# A helical minibinder for an anti-sigma factor antagonist

The target is an anti-sigma factor antagonist from Cytophagales, possibly a single domain of the full protein. Its site is mostly helical, with a hydrophobic patch beside a cluster of glutamates.

Target sequence: MVEISTKEEADYCLIEVNGEVDASSSIELDDAIKAALEKKLNLLIDLQKLDYISSAGLGVFISYLEEFKENERKMILFGLQPKVREVFEILGLQHIIKMVDTKSEGIDAV

Starting binder, 85 residues: DDDDDEIIKVAKKALKQYRKEMKKLVKAFKKTKSKKTRKLIIKAIKDIIALLADILEAAKGSEVYDEIAQEIRDFFTELMEELAQ

Predicted starting complex, target first:
Amino acid sequence: MVEISTKEEADYCLIEVNGEVDASSSIELDDAIKAALEKKLNLLIDLQKLDYISSAGLGVFISYLEEFKENERKMILFGLQPKVREVFEILGLQHIIKMVDTKSEGIDAV
Amino acid sequence: DDDDDEIIKVAKKALKQYRKEMKKLVKAFKKTKSKKTRKLIIKAIKDIIALLADILEAAKGSEVYDEIAQEIRDFFTELMEELAQ
């Protein structure tokens, strides 16, 4: 079960992810990211309440890297909990996805 | 214990195969200037990462989890060294 909310600010779109992203709920995450990209907004993704993410969910983030680069927009993740961050780091994702600790760091990186 | 040894053996074999393929993909990504080709390569890389994530998830809670996680970390460390060249 996941709850995803989207909030547009002047300089960025904020997506908040609450709960677990599995194969079925990764579709909701994909839809939210796609909508931000279509509006040509920089994107901050708040993962402070993300408890679990499957390979399908990880794939959603990876699939958008080139598209954000092509649109000259940034996709920045922040607030990964230690156990989820460990999975990202084992899989080397910190080398290809912009990840910061806090929302303010994410805003500064926009 | 015997099941744990088999799990790590299977994981190491899969990692050896994916290491070879991933190196080819990264090398191709660094060479190409085609936006279409870069997207295809990223999709292939994503698929390999998803498979490694599945291997890691399958090991979750087992006594071999840390060893499998370290093998995957080493996989990406070697990959990043290749990319830096």

Every structure and binding outcome here comes from computation rather than experiment. Residues belong to the binder unless marked as the target's.

In the starting model, helix 2 pairs R38 and K39 with target E66 and E70, lays K46 and I49 against target I62, and sets A53 against target S55 and L91. Helix 3 covers target I90 to H95.

## Helix 2 at the hydrophobic patch

Trial 1, A53->Q + L56->I, scores far below the start. Originally A53 sits against target S55 and L91, and L56 against target I90. The variant cannot be placed reliably, so crowding by the larger glutamine is only a guess.

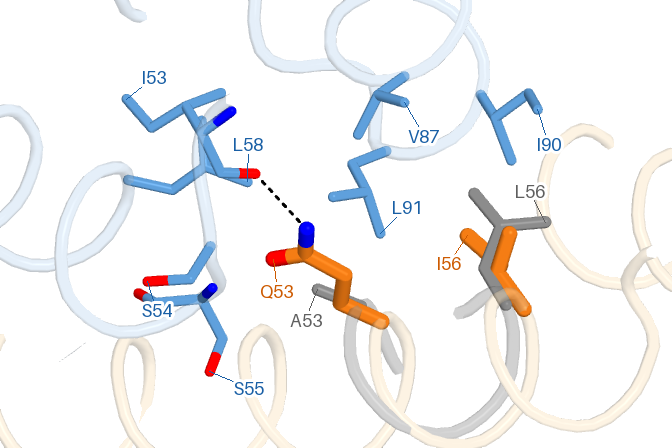
A53->Q + L56->I near target S55, I90 and L91, with old side chains gray, new ones orange and target residues blue. Here and below, any dashes link polar atoms that lie close in one sampled model; a bond that most other predictions lack is treated as absent in the text.

With A53->V + D54->L + I72->V in trial 2, predicted affinity decreases sharply. Leucine cannot make D54's hydrogen bond to target S55, and valine shortens I72, which lies on target I90 and L91. Again there is no dependable pose to show what matters.

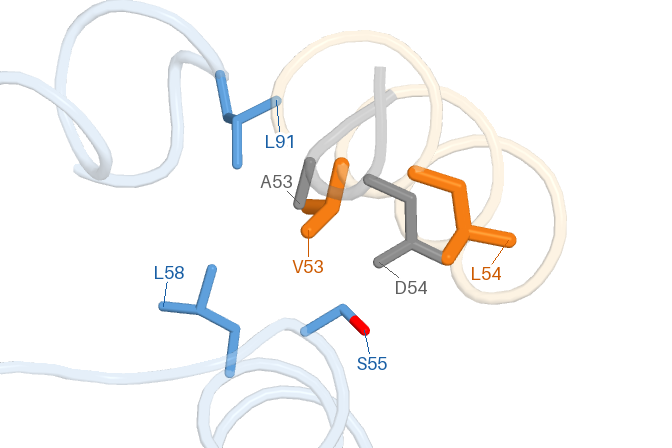
A53->V + D54->L beside target S55, L58 and L91.

Trial 3, K39->T + D54->Q + E57->V, is predicted to be strongly deleterious. It replaces a salt bridge partner of target E70, the hydrogen bond partner of target S55 and a glutamate grazing target Y52. The resulting complex is too uncertain to interpret.

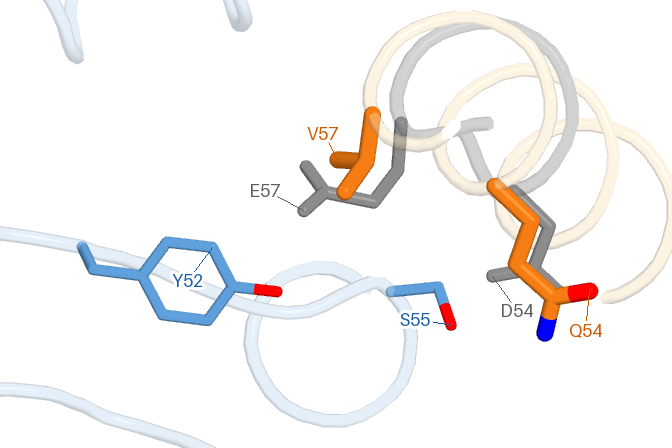
E57->V + D54->Q beside target Y52 and S55.

## The glutamate cluster

Trial 4, I8->R + K35->R, scores above the start and becomes the current lead. K35 only brushes target E70, whereas R35 packs against it, plausibly through arginine's longer reach. Position 8 makes no lasting contact but could contribute through charge. Elsewhere, R73 loses its salt bridge to target E86.

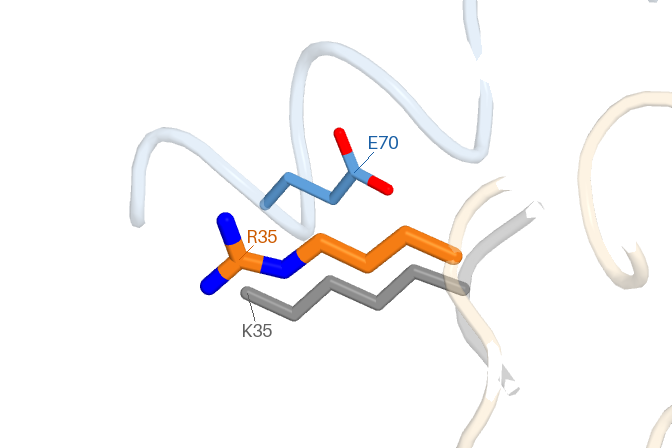
K35->R beside target E70.

In trial 5, K39->R + L52->V, the modelled interaction gets stronger, and both substitutions are kept. K39 pairs with target E70 alone, while arginine's broad guanidinium bridges target E67 and E70. Position 52 skims target L91 before and after, and I42 and A50 gain packing on target E66 and S55. Neither substitution can be credited alone.

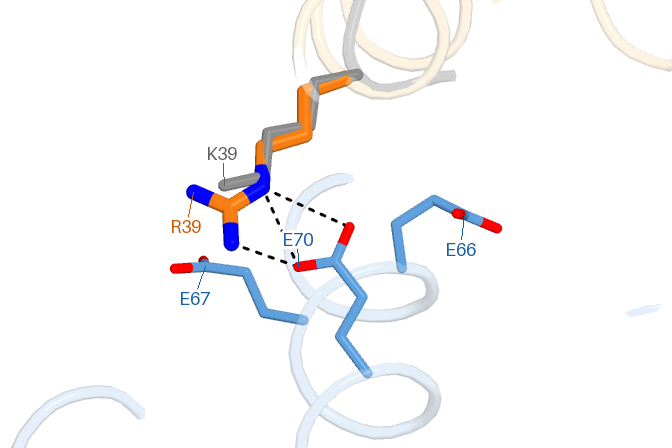
K39->R among target E66, E67 and E70.

## The centre and flanks of the site

Trial 6 makes R39->M + A53->Q, and predicted affinity decreases greatly. Methionine gives up both salt bridges, and glutamine trades alanine's packing for glancing contacts with target S55, L58, V87 and L91. The binder shifts, taking K46 off target I62. Both trials containing Q53 fare badly, which suggests limited room there.

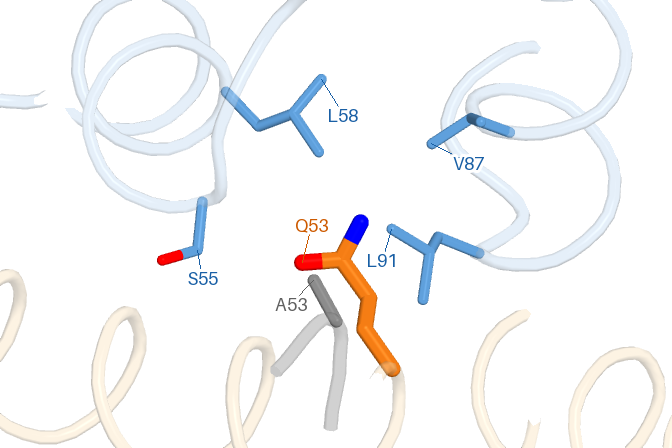
A53->Q among target S55, L58, V87 and L91.

For trial 7, V10->Y + F75->R + E81->I, the predicted effect is positive, and all three join the current lead. Position 81 rests on target H95 as either residue, while 10 and 75 have no persistent target contact. Target L91 gains packing from I72 and loses it from F76. These contacts do not clearly explain the gain.

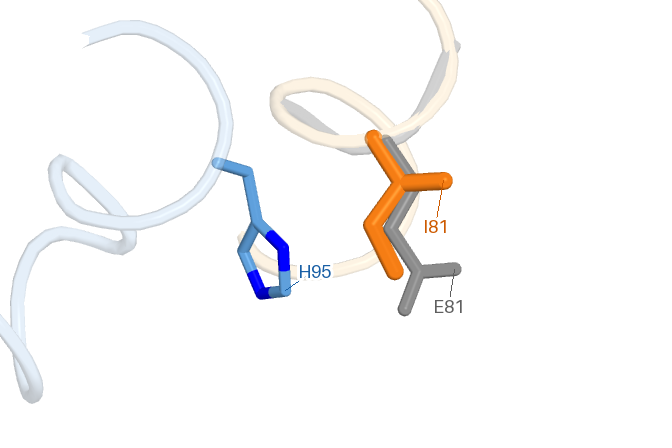
E81->I beside target H95.

Trial 8, K46->Y + A69->L + A84->G, scores far below the current lead. Y46 keeps lysine's contacts with target G59 and I62 and extends to target S55, which loses its packing with A50 and A53. The ring may wedge the surfaces apart, although the bulkier L69 on target I90 or a helix-weakening glycine could also be responsible.

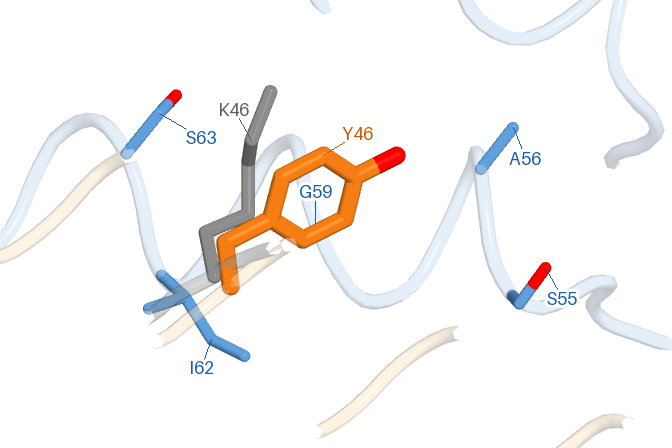
K46->Y near target S55, G59 and I62.

Trial 9, Y65->H + M80->L, is predicted to be neutral, so the current lead stands. Position 65 loses faint contacts with target E86 and I90, and position 80 keeps target G92 but releases target H95. Those contacts appear dispensable here.

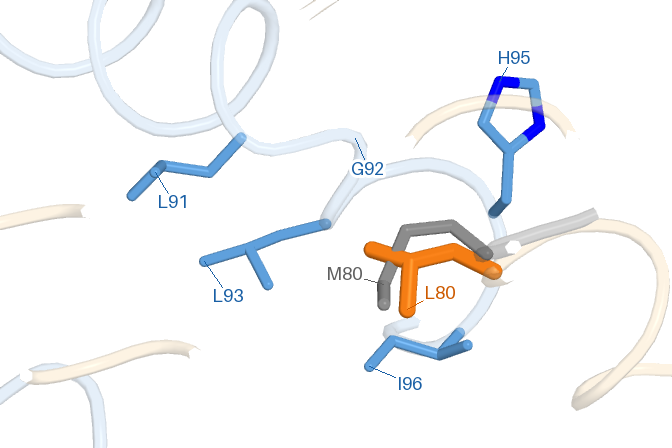
M80->L near target G92, L93 and H95.

In trial 10, R39->K + I81->E, predicted affinity is essentially unchanged, and neither reversion is kept. K39 retains the bridge to target E70 but not to target E67, and E81 still lies on target H95. This cautions against attributing the earlier gains to R39 and I81.

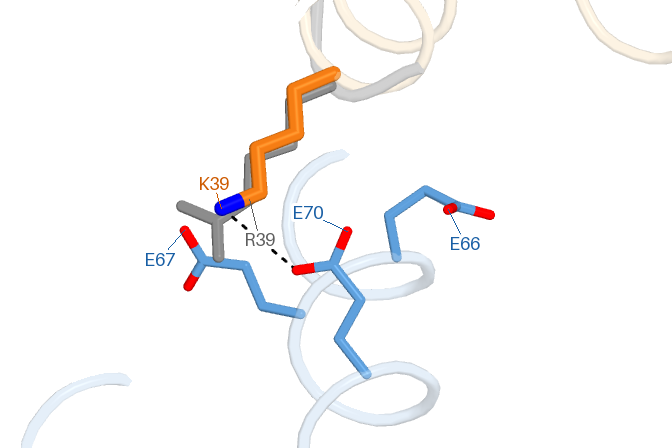
R39->K among target E66, E67 and E70.

Trial 11, A53->S + I81->L, scores about level with the current lead, which stays. Serine preserves the packing on target S55 and L91, and leucine that on target H95. Serine is scarcely larger than alanine, so size seems to matter more than polarity at 53.

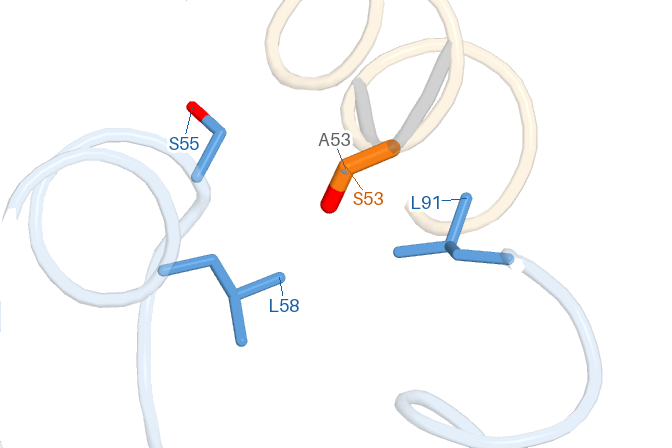
A53->S beside target S55, L58 and L91.

## The polar rim

With F29->Y + K60->R in trial 12, the predicted effect is neutral, and neither is adopted. On helix 1, Y29 keeps the ring against target E66 and adds a hydrogen bond, while R60 just reaches target V87. An exposed hydrogen bond may merely replace one to water.

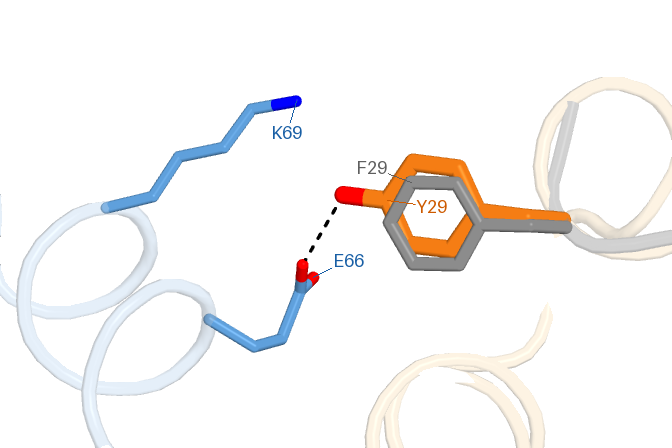
F29->Y beside target E66 and K69.

Trial 13 introduces D54->F + E57->Q + A69->E, and the modelled interaction gets weaker. F54 loses the hydrogen bond to target S55, although Q57 bonds to the backbone of target I53 and S55. E69 stays on target I90 but brings negative charge near target E86. The lost bond and the repulsion are both plausible costs.

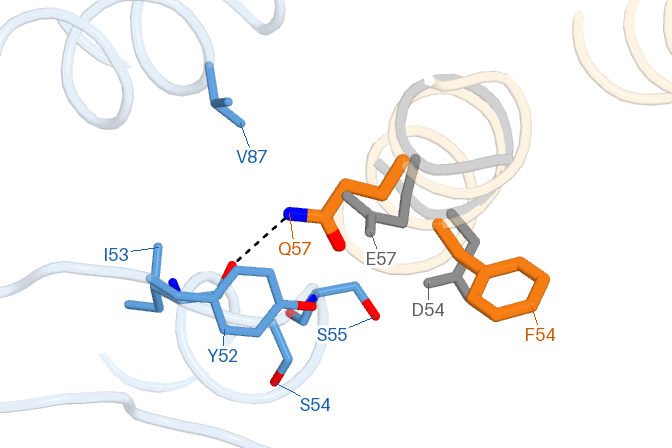
E57->Q + D54->F near target Y52, I53 and S55.

Trial 14, F29->Y + T77->S, leaves predicted affinity about the same and is not carried forward. Y29 again hydrogen bonds to target E66, and position 77 remains at the fringe of target H95. With either companion substitution, the extra bond brings no evident benefit.

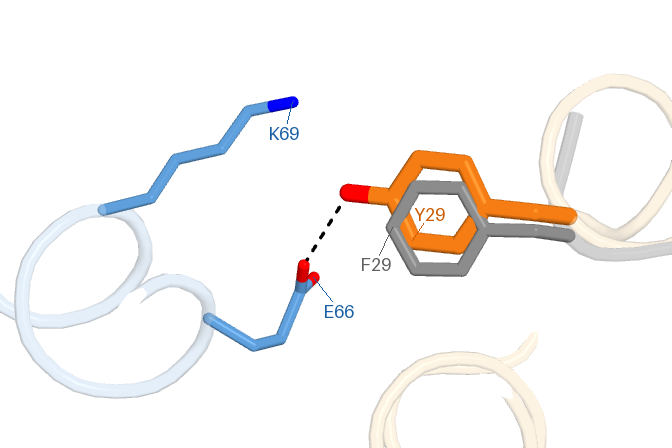
F29->Y with target E66 and K69.

## Between helices 2 and 3

Trial 15, V52->Y + I81->T, is predicted to be deleterious. In the current lead V52 packs on target L91, but tyrosine hardly meets it. Target L91 also exchanges A53 and I72 for I49, L56 and F76, suggesting that the ring rearranges the core. T81 loosens the contact with target H95, so the cause may be shared.

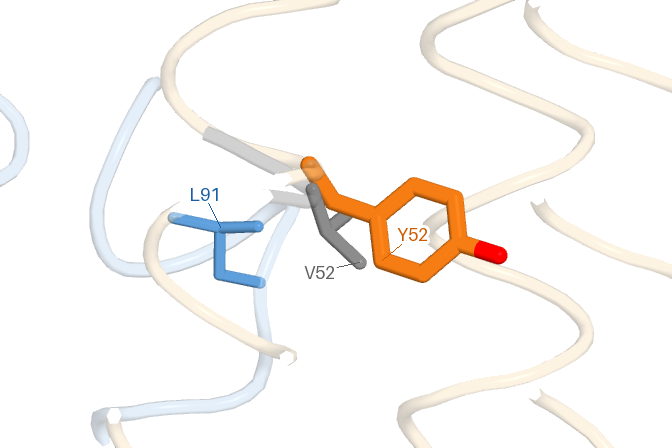
V52->Y beside target L91.

After R39->Q + L56->H + I72->T in trial 16, predicted affinity decreases. Q39 replaces its salt bridges with a hydrogen bond to target E70. H56 and T72 still meet target I90, but positions 72 and 53 lose target L91. Polar side chains probably suit this aliphatic patch poorly, though the lost charge may count too.

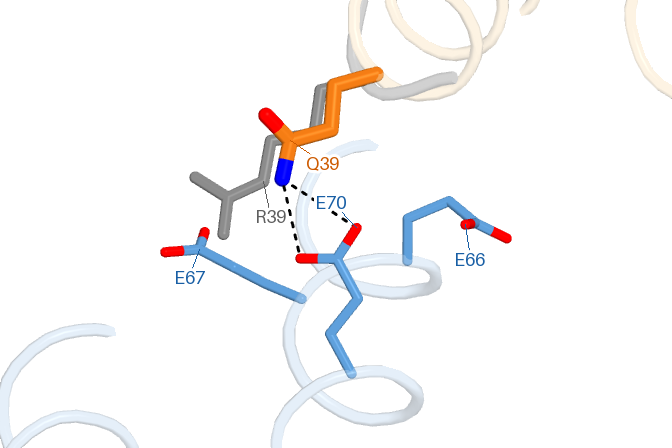
R39->Q among target E66, E67 and E70.

## Along helix 2

Trial 17, R35->N + R39->K + A69->K, scores on a par with the current lead and does not replace it. N35 loses its bridge to target E70, and K39 keeps that partner but loses target E67. K69 stays on target I90 and pairs with target E86, which may offset those losses.

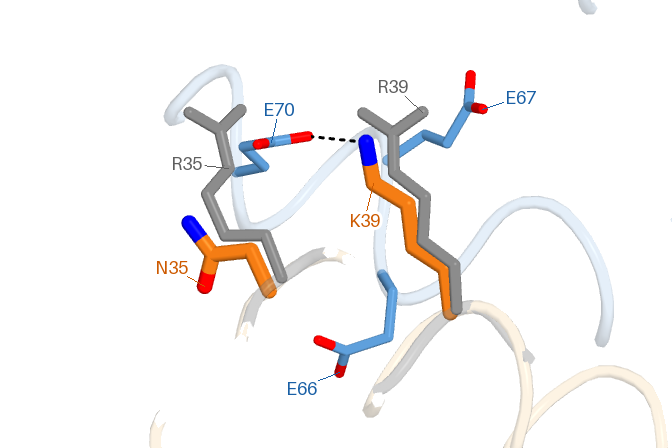
R39->K + R35->N near target E66, E67 and E70.

For trial 18, A50->Y + I81->Q + L83->F, the predicted effect is strongly negative. Y50 extends alanine's contact with target S55 to target A56, while positions 81 and 83 stay on target H95 and I96. Further along helix 2, R39 loses target E67. The bulky tyrosine may displace the helix, but the contacts leave the size of the drop unexplained.

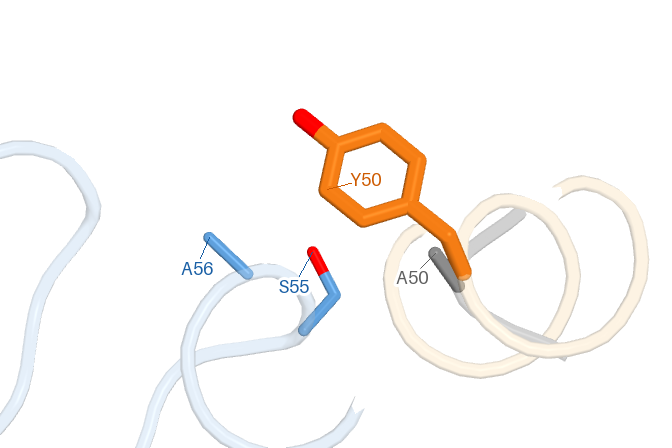
A50->Y beside target S55 and A56.

## The whole interface

The best design is the one from trial 7, carrying I8->R + V10->Y + K35->R + K39->R + L52->V + F75->R + E81->I. It scores far above the start, with a confidently predicted interface.

Final binder: DDDDDEIRKYAKKALKQYRKEMKKLVKAFKKTKSRKTRRLIIKAIKDIIALVADILEAAKGSEVYDEIAQEIRDRFTELMIELAQ

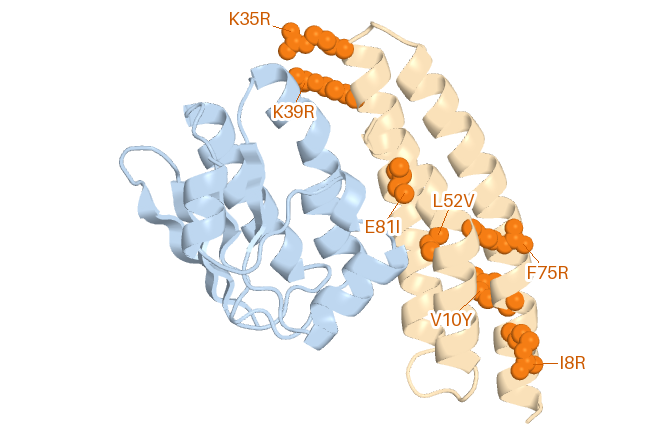
The final complex, with the target pale blue, the binder pale orange and side chains that differ from the start as orange spheres.

The predictions favor a compact hydrophobic centre: I49, V52, L56 and I72 over target I62, I90, L91 and L93. Around target S55 they favor small side chains, alanine at 50 and alanine or serine at 53, with D54 supplying a hydrogen bond. Facing target E66, E67 and E70, the best design places arginines at 35, 38 and 39. Lysine also serves at 39, whereas every variant uncharged there scores lower. Positions 80 and 81, near target H95, are more permissive.

The predictions disfavor aromatic rings at 46, 50 and 52, larger residues at 53, replacement of D54, polar residues at 56 and 72, and an acid at 69 near target E86. Each of these cautions is an inference from substitutions made in combination.